# Designing a minibinder against a mycobacterial glutamine amidotransferase

The target is a glutamine amidotransferase class-I family protein from Mycobacterium.

Target sequence: MPTLGTCGGYQHIVLEFARNVLGFKDAEHAEYDPYGSVLFISLLTCSLAGRTMPVNPQPGSLAAQCYGKRRIYENYYCNFGLNETYRPALEAAGLRVTGVDDHEEARVLELADHPYYIATLFVPQSRSIVEEPHPLVTQLLSAAARKRAAQHGQRRAGLRRAIPQ

Starting binder: MSAYRKRRRERDEKFEKAFKEAEKLVRKAENLTVDEIIDIFIDKFSGFFSEEQKKMMKSVLRRFFKEEGNVYEPEVIYAFLRSFAFPYQ

Folding the sequences together gives this model.
């Protein structure tokens, strides 16, 4: 299923991957269990909440394709992110860092070999102007529509057009 | 179960219940436009989103479906709502 996880959703994706793919059943979030032994989500080096900060998508990534830019600015609402100690383990198993800040800290994750599976620590929805959806959101919706069409072997199957505008 | 996981499970259960209830309303009705279907789904999630968020979300979905030929696709709505529904974004 096409997936976009943002802020708390990013944190959830990391924790579920750690538990269910990497086998760290005790993987925890430092805000909720600060004494946990395996903290995949930990306090960021700098507070990001309430700030707009640069992000550098990796060339060739899905994020880079969606944005069409090498450097973007996005809004943050949380101060917890990927514990960089676990970055190599995540990447080896196919959850890759495809966007970083100016200090090379993870900000965007993508699941390898998936049509659309993106996690962002920032919140792209907050930069959506009411009349102009964010490119990550637009591509999410397009990917979900393509998955449906592929399952039925038809684009916009006519059998599903029971309700005209 | 950790405090994080328990809270996440409860929110996920509320999300899935709200989505199923909206799908049921849509199936029971006849002659709904895609815009009316979007309203049913978004308004069922009142406990998840502010009024400002709901306006933005309706606008985004309406634009997308209009550009795609106004074909109801519940999987598109699900992916969209899911992306917004993680706790305390």
């Amino acid at each position: 299923m096409p997936t976009l996880g943002t802020c708390g959703g990013y944190q959830h994706i990391v924790l579920e991957f750690a538990r269910n793919v990497l086998g760290f059943k005790d993987a925890e979030h430092a805000e909720y269990d600060p004494y946990g032994s395996v903290l995949f989500i930990s306090l960021l080096t700098c507070s990001l909440a309430g700030r707009t900060m640069p992000v550098n998508p990796q060339p060739g990534s899905l994020a880079a394709q969606c944005y069409g830019k090498r450097r973007i600015y996005e809004n943050y609402y949380c101060n917890f992110g990927l514990n960089e100690t676990y970055r190599p383990a995540l990447e080896a198993a196919g959850l890759r860092v495809t966007g970083v800040d100016d200090h090379e800290e993870a900000r965007v994750l993508e699941l390898a070999d998936h049509p659309y599976y993106i996690a962002t620590l920032f919140v792209p929805q907050s930069r959506s102007i009411v009349e102009e959806p964010h490119p990550l959101v637009t591509q999410l919706l397009s990917a979900a529509a393509r998955k449906r069409a592929a399952q039925h072997g038809q684009r916009r199957a006519g059998l599903r057009r029971a309700i005209p505008q | 179960m950790s405090a994080y996981r328990k809270r996440r499970r409860e929110r996920d259960e509320k999300f899935e219940k709200a989505f199923k209830e909206a799908e049921k309303l849509v199936r029971k009705a006849e002659n709904l436009t895609v815009d009316e279907i979007i309203d049913i789904f978004i308004d069922k999630f009142s406990g998840f989103f502010s009024e400002e968020q709901k306006k933005m979300m309706k606008s985004v979905l309406r634009r997308f479906f209009k550009e795609e030929g106004n074909v109801y696709e519940p999987e598109v709505i699900y992916a969209f709502l899911r992306s917004f529904a993680f706790p305390y974004q």

All structures here were computer models, and every effect on binding was predicted from them rather than measured.

## The binder's first and last helices

Step 1, E68D+V76Y, was predicted to be strongly deleterious. In the binder's helix 4, V76 had rested against target L141, A144 and A145. The tyrosine kept A144 and reached R148 but lost L141 and A145, suggesting that a large ring fitted poorly against this shallow hydrophobic surface. Binder position 68 made no lasting contact either way, although its edit could have contributed.

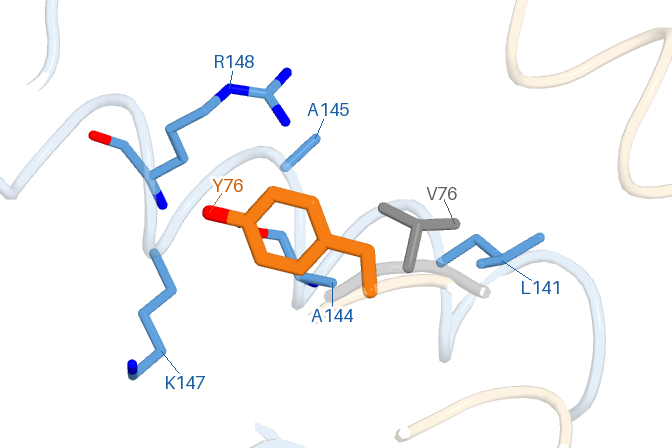
V76Y with target L141, A144, A145 and R148, showing the old side chain in gray, the new one in orange and target residues in blue. The close-ups each come from a single predicted structure, whose polar contacts are dashed; the discussion ignores those that don't recur across predictions.

In step 2, Y4W+V34S was predicted to bind more weakly than the parent sequence. Binder Y4, in helix 1, had lain against target L15, H29 and Y32, and tryptophan exchanged H29 for H12, perhaps because the larger ring sat differently. Binder position 34 only grazed the target's tail. A salt bridge from binder E73 to target R148 also disappeared.

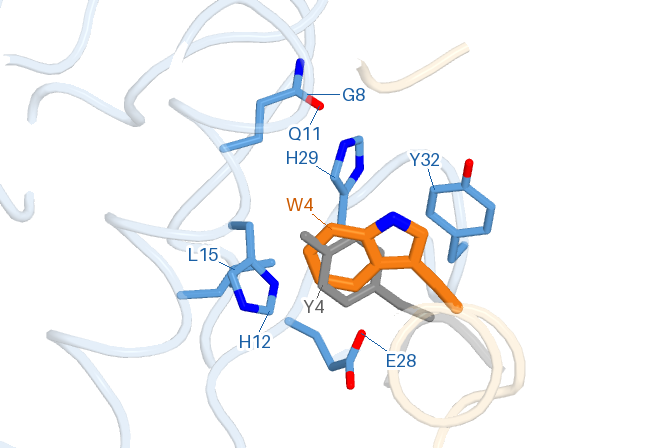
Y4W among target H12, L15, H29 and Y32.

## Binder helices 2 and 3 and nearby positions

For step 3, D35M+F64H, the predicted effect was negative. Binder F64, in helix 3, had covered target L141 and S142, whereas histidine reached only L141. A smaller, more polar ring plausibly made a poorer partner for that surface. In the binder's helix 2, D35M gave up only a faint contact with target Q165.

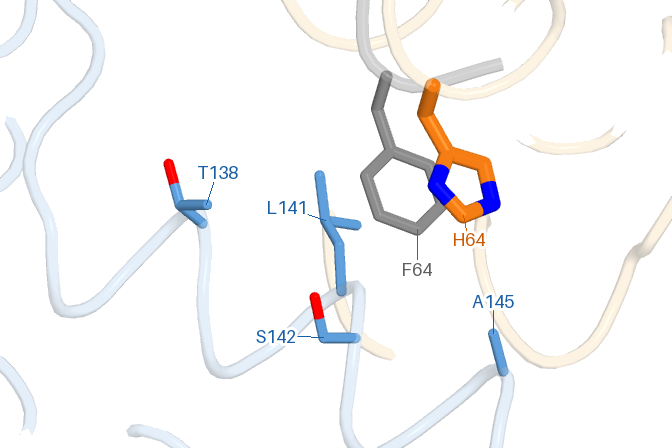
F64H beside target L141, S142 and A145.

Step 4 combined L32Y+I37L+F64D and was predicted to bind much more weakly. No reliable binding arrangement emerged, so there were no new contacts to interpret. Binder L32 and I37 had merely brushed target I163. The likeliest culprit was F64D, which put a charge where a ring had covered target L141, but the edits were not separated.

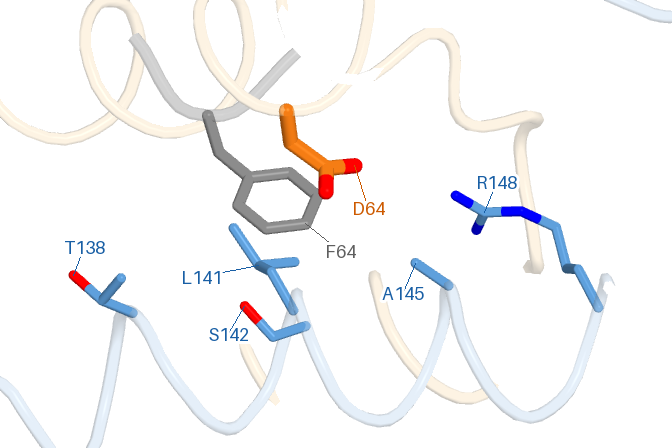
F64D with target T138, L141, S142 and A145.

Step 5 was F64S+V76L, and its predicted effect was strongly negative. Binder S64 hardly reached target L141, while L76 kept target A144 and A145 but lost L141. Binder A79 also came away from target L140. Both edits thus loosened the cover over the same target leucine, a likely cost that new contacts from binder M56 to target S128 and I129 did not offset.

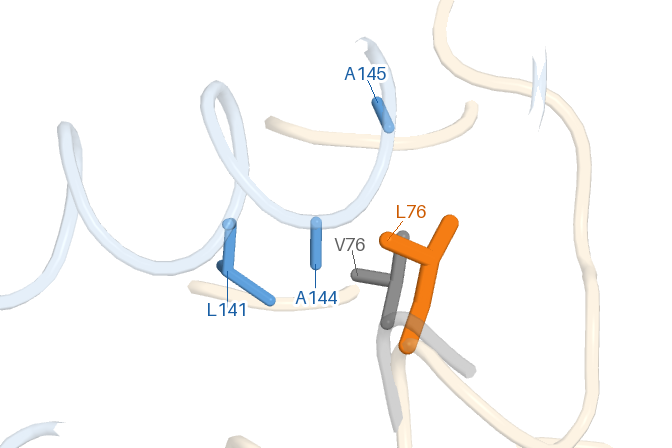
V76L against target L141, A144 and A145.

Step 6, I37F+G69E, was predicted to be neutral, and the parent sequence was retained. Binder I37 and G69 had only skimmed target I163 and R161, and neither replacement formed a lasting contact. These peripheral positions seemed tolerant, even though binder V76 lost its contact with target L141 in this model.

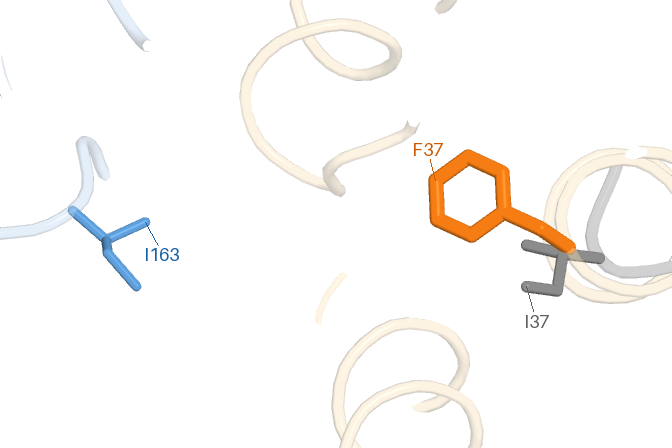
I37F near target I163.

With L32W+V60Y, step 7 was predicted to bind more weakly. Binder V60 had touched target P133, and tyrosine added S128, V137 and L141, including a hydrogen bond to S128. Meanwhile, binder W32 had no stable partner, and binder R8 lost its hydrogen bond to target H12. The richer contacts at position 60 did not explain the result, though the ring may have disturbed how the binder sat.

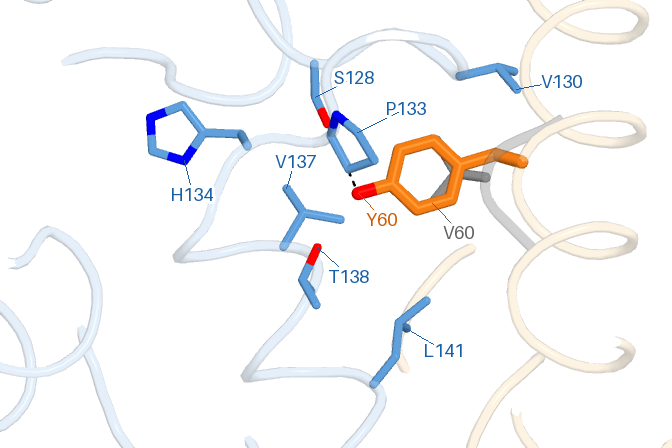
V60Y with target S128, P133, V137 and L141.

## The two ends of the binder

Step 8, Y4E+R8Y, was predicted to be beneficial and became the parent sequence. Binder E4 preserved the tyrosine's contacts with target L15, H29 and Y32, while adding a hydrogen bond to H12 and a salt bridge to R19. Binder Y8 still leaned on target H12, without the arginine's hydrogen bond. Nearby, binder S2 hydrogen-bonded to target R19, and binder R5 paired with target E16.

Adding an acid and removing a base probably suited the positive charge of target R19, though neither edit was tested alone. The salt bridge between binder E73 and target R148 was lost here too, so it appeared dispensable.

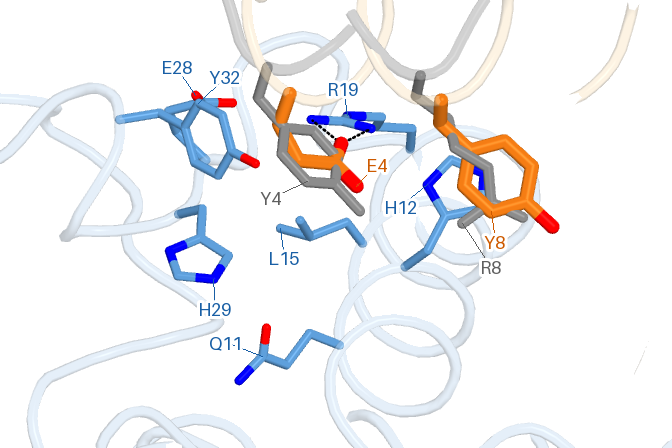
Y4E and R8Y with target H12, L15, R19, H29 and Y32.

The predicted effect of step 9, N31W+F84W, was neutral, leaving the parent sequence unchanged. Binder W84 lay against target Q125 just as phenylalanine had, and binder position 31 stayed out of steady contact. The larger ring was apparently accommodated but found no additional partner.

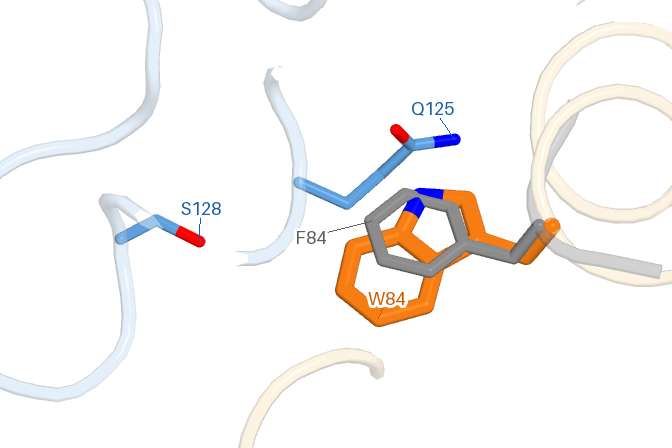
F84W beside target Q125 and S128.

Step 10 introduced Y8Q+F80M+P87Y and was predicted to be deleterious. The binder adopted a different orientation. Its Q8 scarcely met target H12, and M80 lost target V137 while keeping L141 and reaching A144 and A145. Binder Y87 contacted target L4, T6, Q125, V137 and L140, but the proline's backbone hydrogen bond to target G8 was gone. Losing the rings at 8 and 80, or making room for one at 87, could each have unsettled the fit.

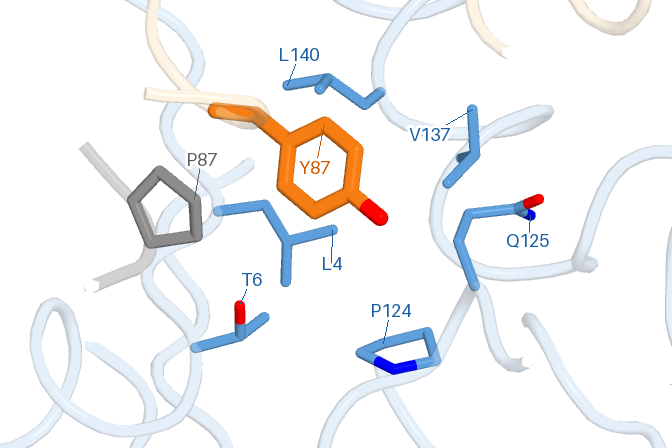
P87Y with target L4, T6, Q125, V137 and L140, with the old binder superimposed on the new orientation.

## The loops flanking binder helix 4

In step 11, D35Y+G69W+V71W had a negative predicted effect. None of these binder positions had a persistent target contact before or after. Binder F64 gained target A145, and binder E73 recovered its salt bridge to target R148, so the contacts offered no explanation. Exposed aromatics, or the loss of a flexible loop glycine, may have been unfavorable for the binder itself.

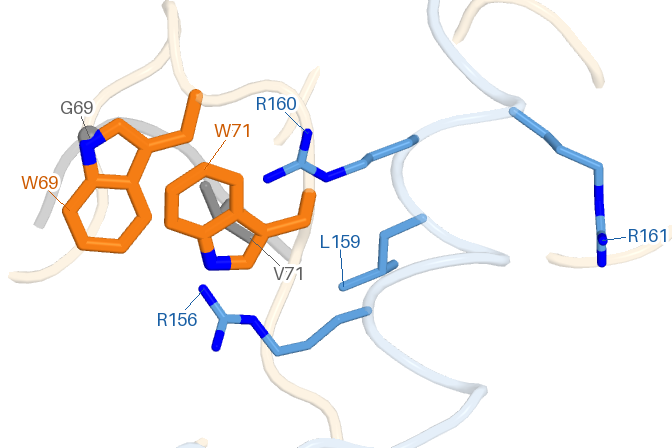
V71W and G69W near target R156, L159, R160 and R161.

Step 12, Y72N+P87I, was predicted to bind more tightly and was carried forward. Binder I87 kept the backbone hydrogen bond to target G8 and added side-chain contacts with V123 and Q125. Unlike tyrosine, this branched aliphatic residue seemed to fill the space while preserving the backbone pairing, although the accompanying edits differed.

Binder position 72 traded target R160 for R148 as the binder shifted. Binder R5 gained a hydrogen bond to target N20, and binder F64 and Y88 reached target A145 and Y77, respectively. Either edit could have driven these changes.

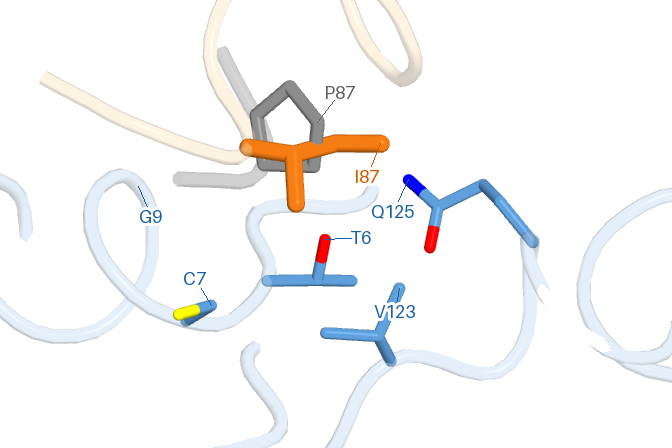
P87I with target T6, C7, G9, V123 and Q125.

## The target's 130s loop and flanking helices

Step 13, R5S+V60W+F86H, was predicted to be deleterious. Shortening binder R5 removed its salt bridge to target E16 and hydrogen bond to N20. Binder W60 spread from target P133 across much of the surrounding loop and onto V137, and the binder shifted. Binder H86 retained the backbone hydrogen bond to target G9, but binder Q89 lost target G8. The lost polar contacts offered one explanation, and the bulk at position 60 another.

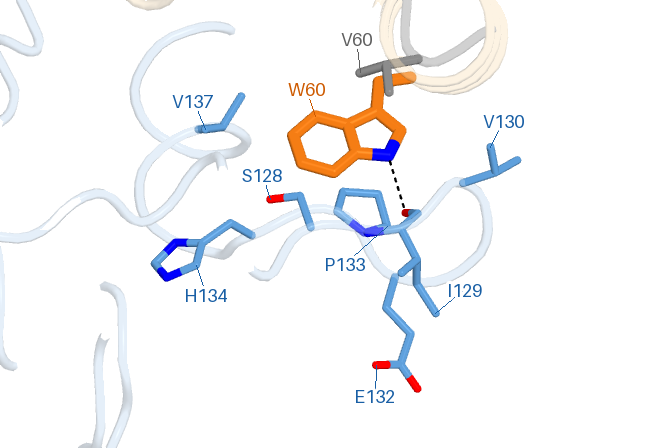
V60W against target S128, I129, V130, E132, P133, H134 and V137.

For step 14, S59G+V71R+P74F, the predicted effect was positive, and it became the parent sequence. The edited binder residues showed little direct gain: G59 largely withdrew from target V130, R71 touched target A145 as valine by then did, and F74 had no steady partner.

The binder shifted, however, bringing its V60 onto target V130 and its R63 onto target P133. Binder N72 left target R148 and hydrogen-bonded to the backbone of A145. Removing the serine side chain, or the proline from helix 4, may have allowed this resettling, but no edit was isolated.

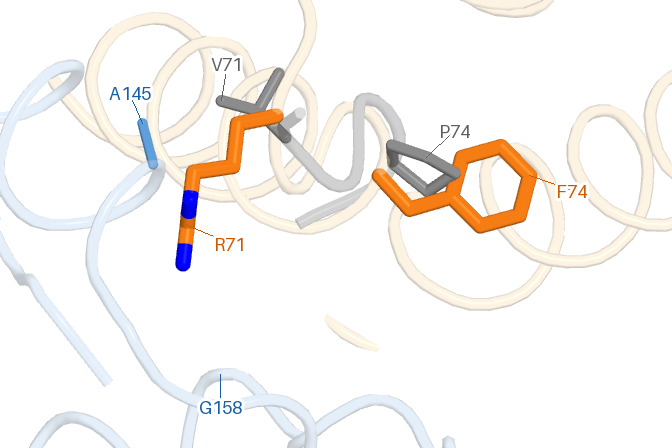
V71R and P74F with target A145 and G158.

Step 15, E4F+V76K, was predicted to bind much more weakly. Binder F4 still contacted target H12, L15, H29 and Y32 and added Q11, but could form neither the hydrogen bond to H12 nor the salt bridge to R19. The hydrogen bonds from binder S2 and R5 to target R19 and N20 also vanished. Binder K76 kept the valine's partners, but placed a charged side chain against hydrophobic target L141, A144 and A145. Both changes were plausible liabilities.

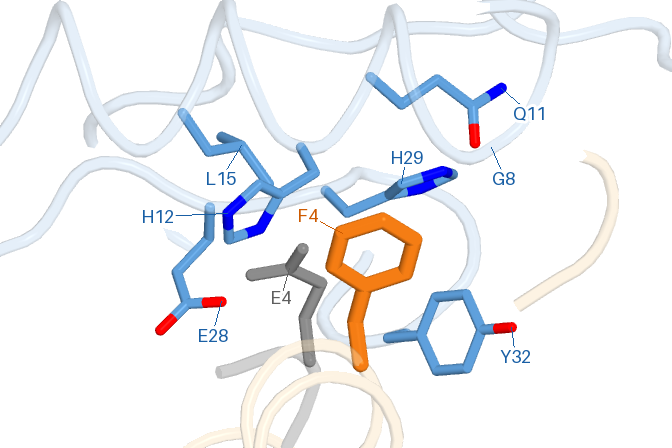
E4F among target Q11, H12, L15, H29 and Y32.

## What the predictions favored

The best design came from step 14 and carried Y4E+R8Y+S59G+V71R+Y72N+P74F+P87I. It was predicted to bind much more tightly than the starting binder, with a confidently modelled interface.

Final binder: MSAERKRYRERDEKFEKAFKEAEKLVRKAENLTVDEIIDIFIDKFSGFFSEEQKKMMKGVLRRFFKEEGNRNEFEVIYAFLRSFAFIYQ

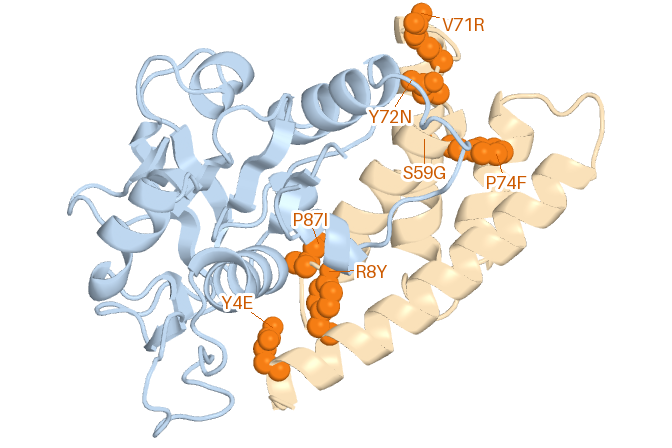
The whole final complex, with the target in pale blue, the binder in pale orange and side chains that differ from the start as orange spheres.

On the target's hydrophobic patch from V137 to A145, the predictions favored aromatic F64 and F80 in the binder, alongside compact V76 and A79. Every design with a polar residue at 64, or a larger or charged one at 76, fared worse, though always with other edits present. Beside the target's V130–P133 loop, they favored small binder residues at 59 and 60, with R63 hydrogen-bonding to the target backbone.

Around target H12, E16, R19 and N20, the preference was for complementary polar groups: an acid at binder position 4 and arginine at 5, supported by S2 and an aromatic Y8. At the other end, the models favored backbone hydrogen bonds from binder positions 83, 86 and 87 to target Q125, G9 and G8, with a branched aliphatic side chain at 87. Binder N72 supplied further hydrogen bonds to the target backbone at A145 and K147.

The predictions argued against charge on the hydrophobic patch, stripping the polar groups from binder positions 4 and 5, and adding aromatic bulk simply to touch more of the target, especially at binder position 60.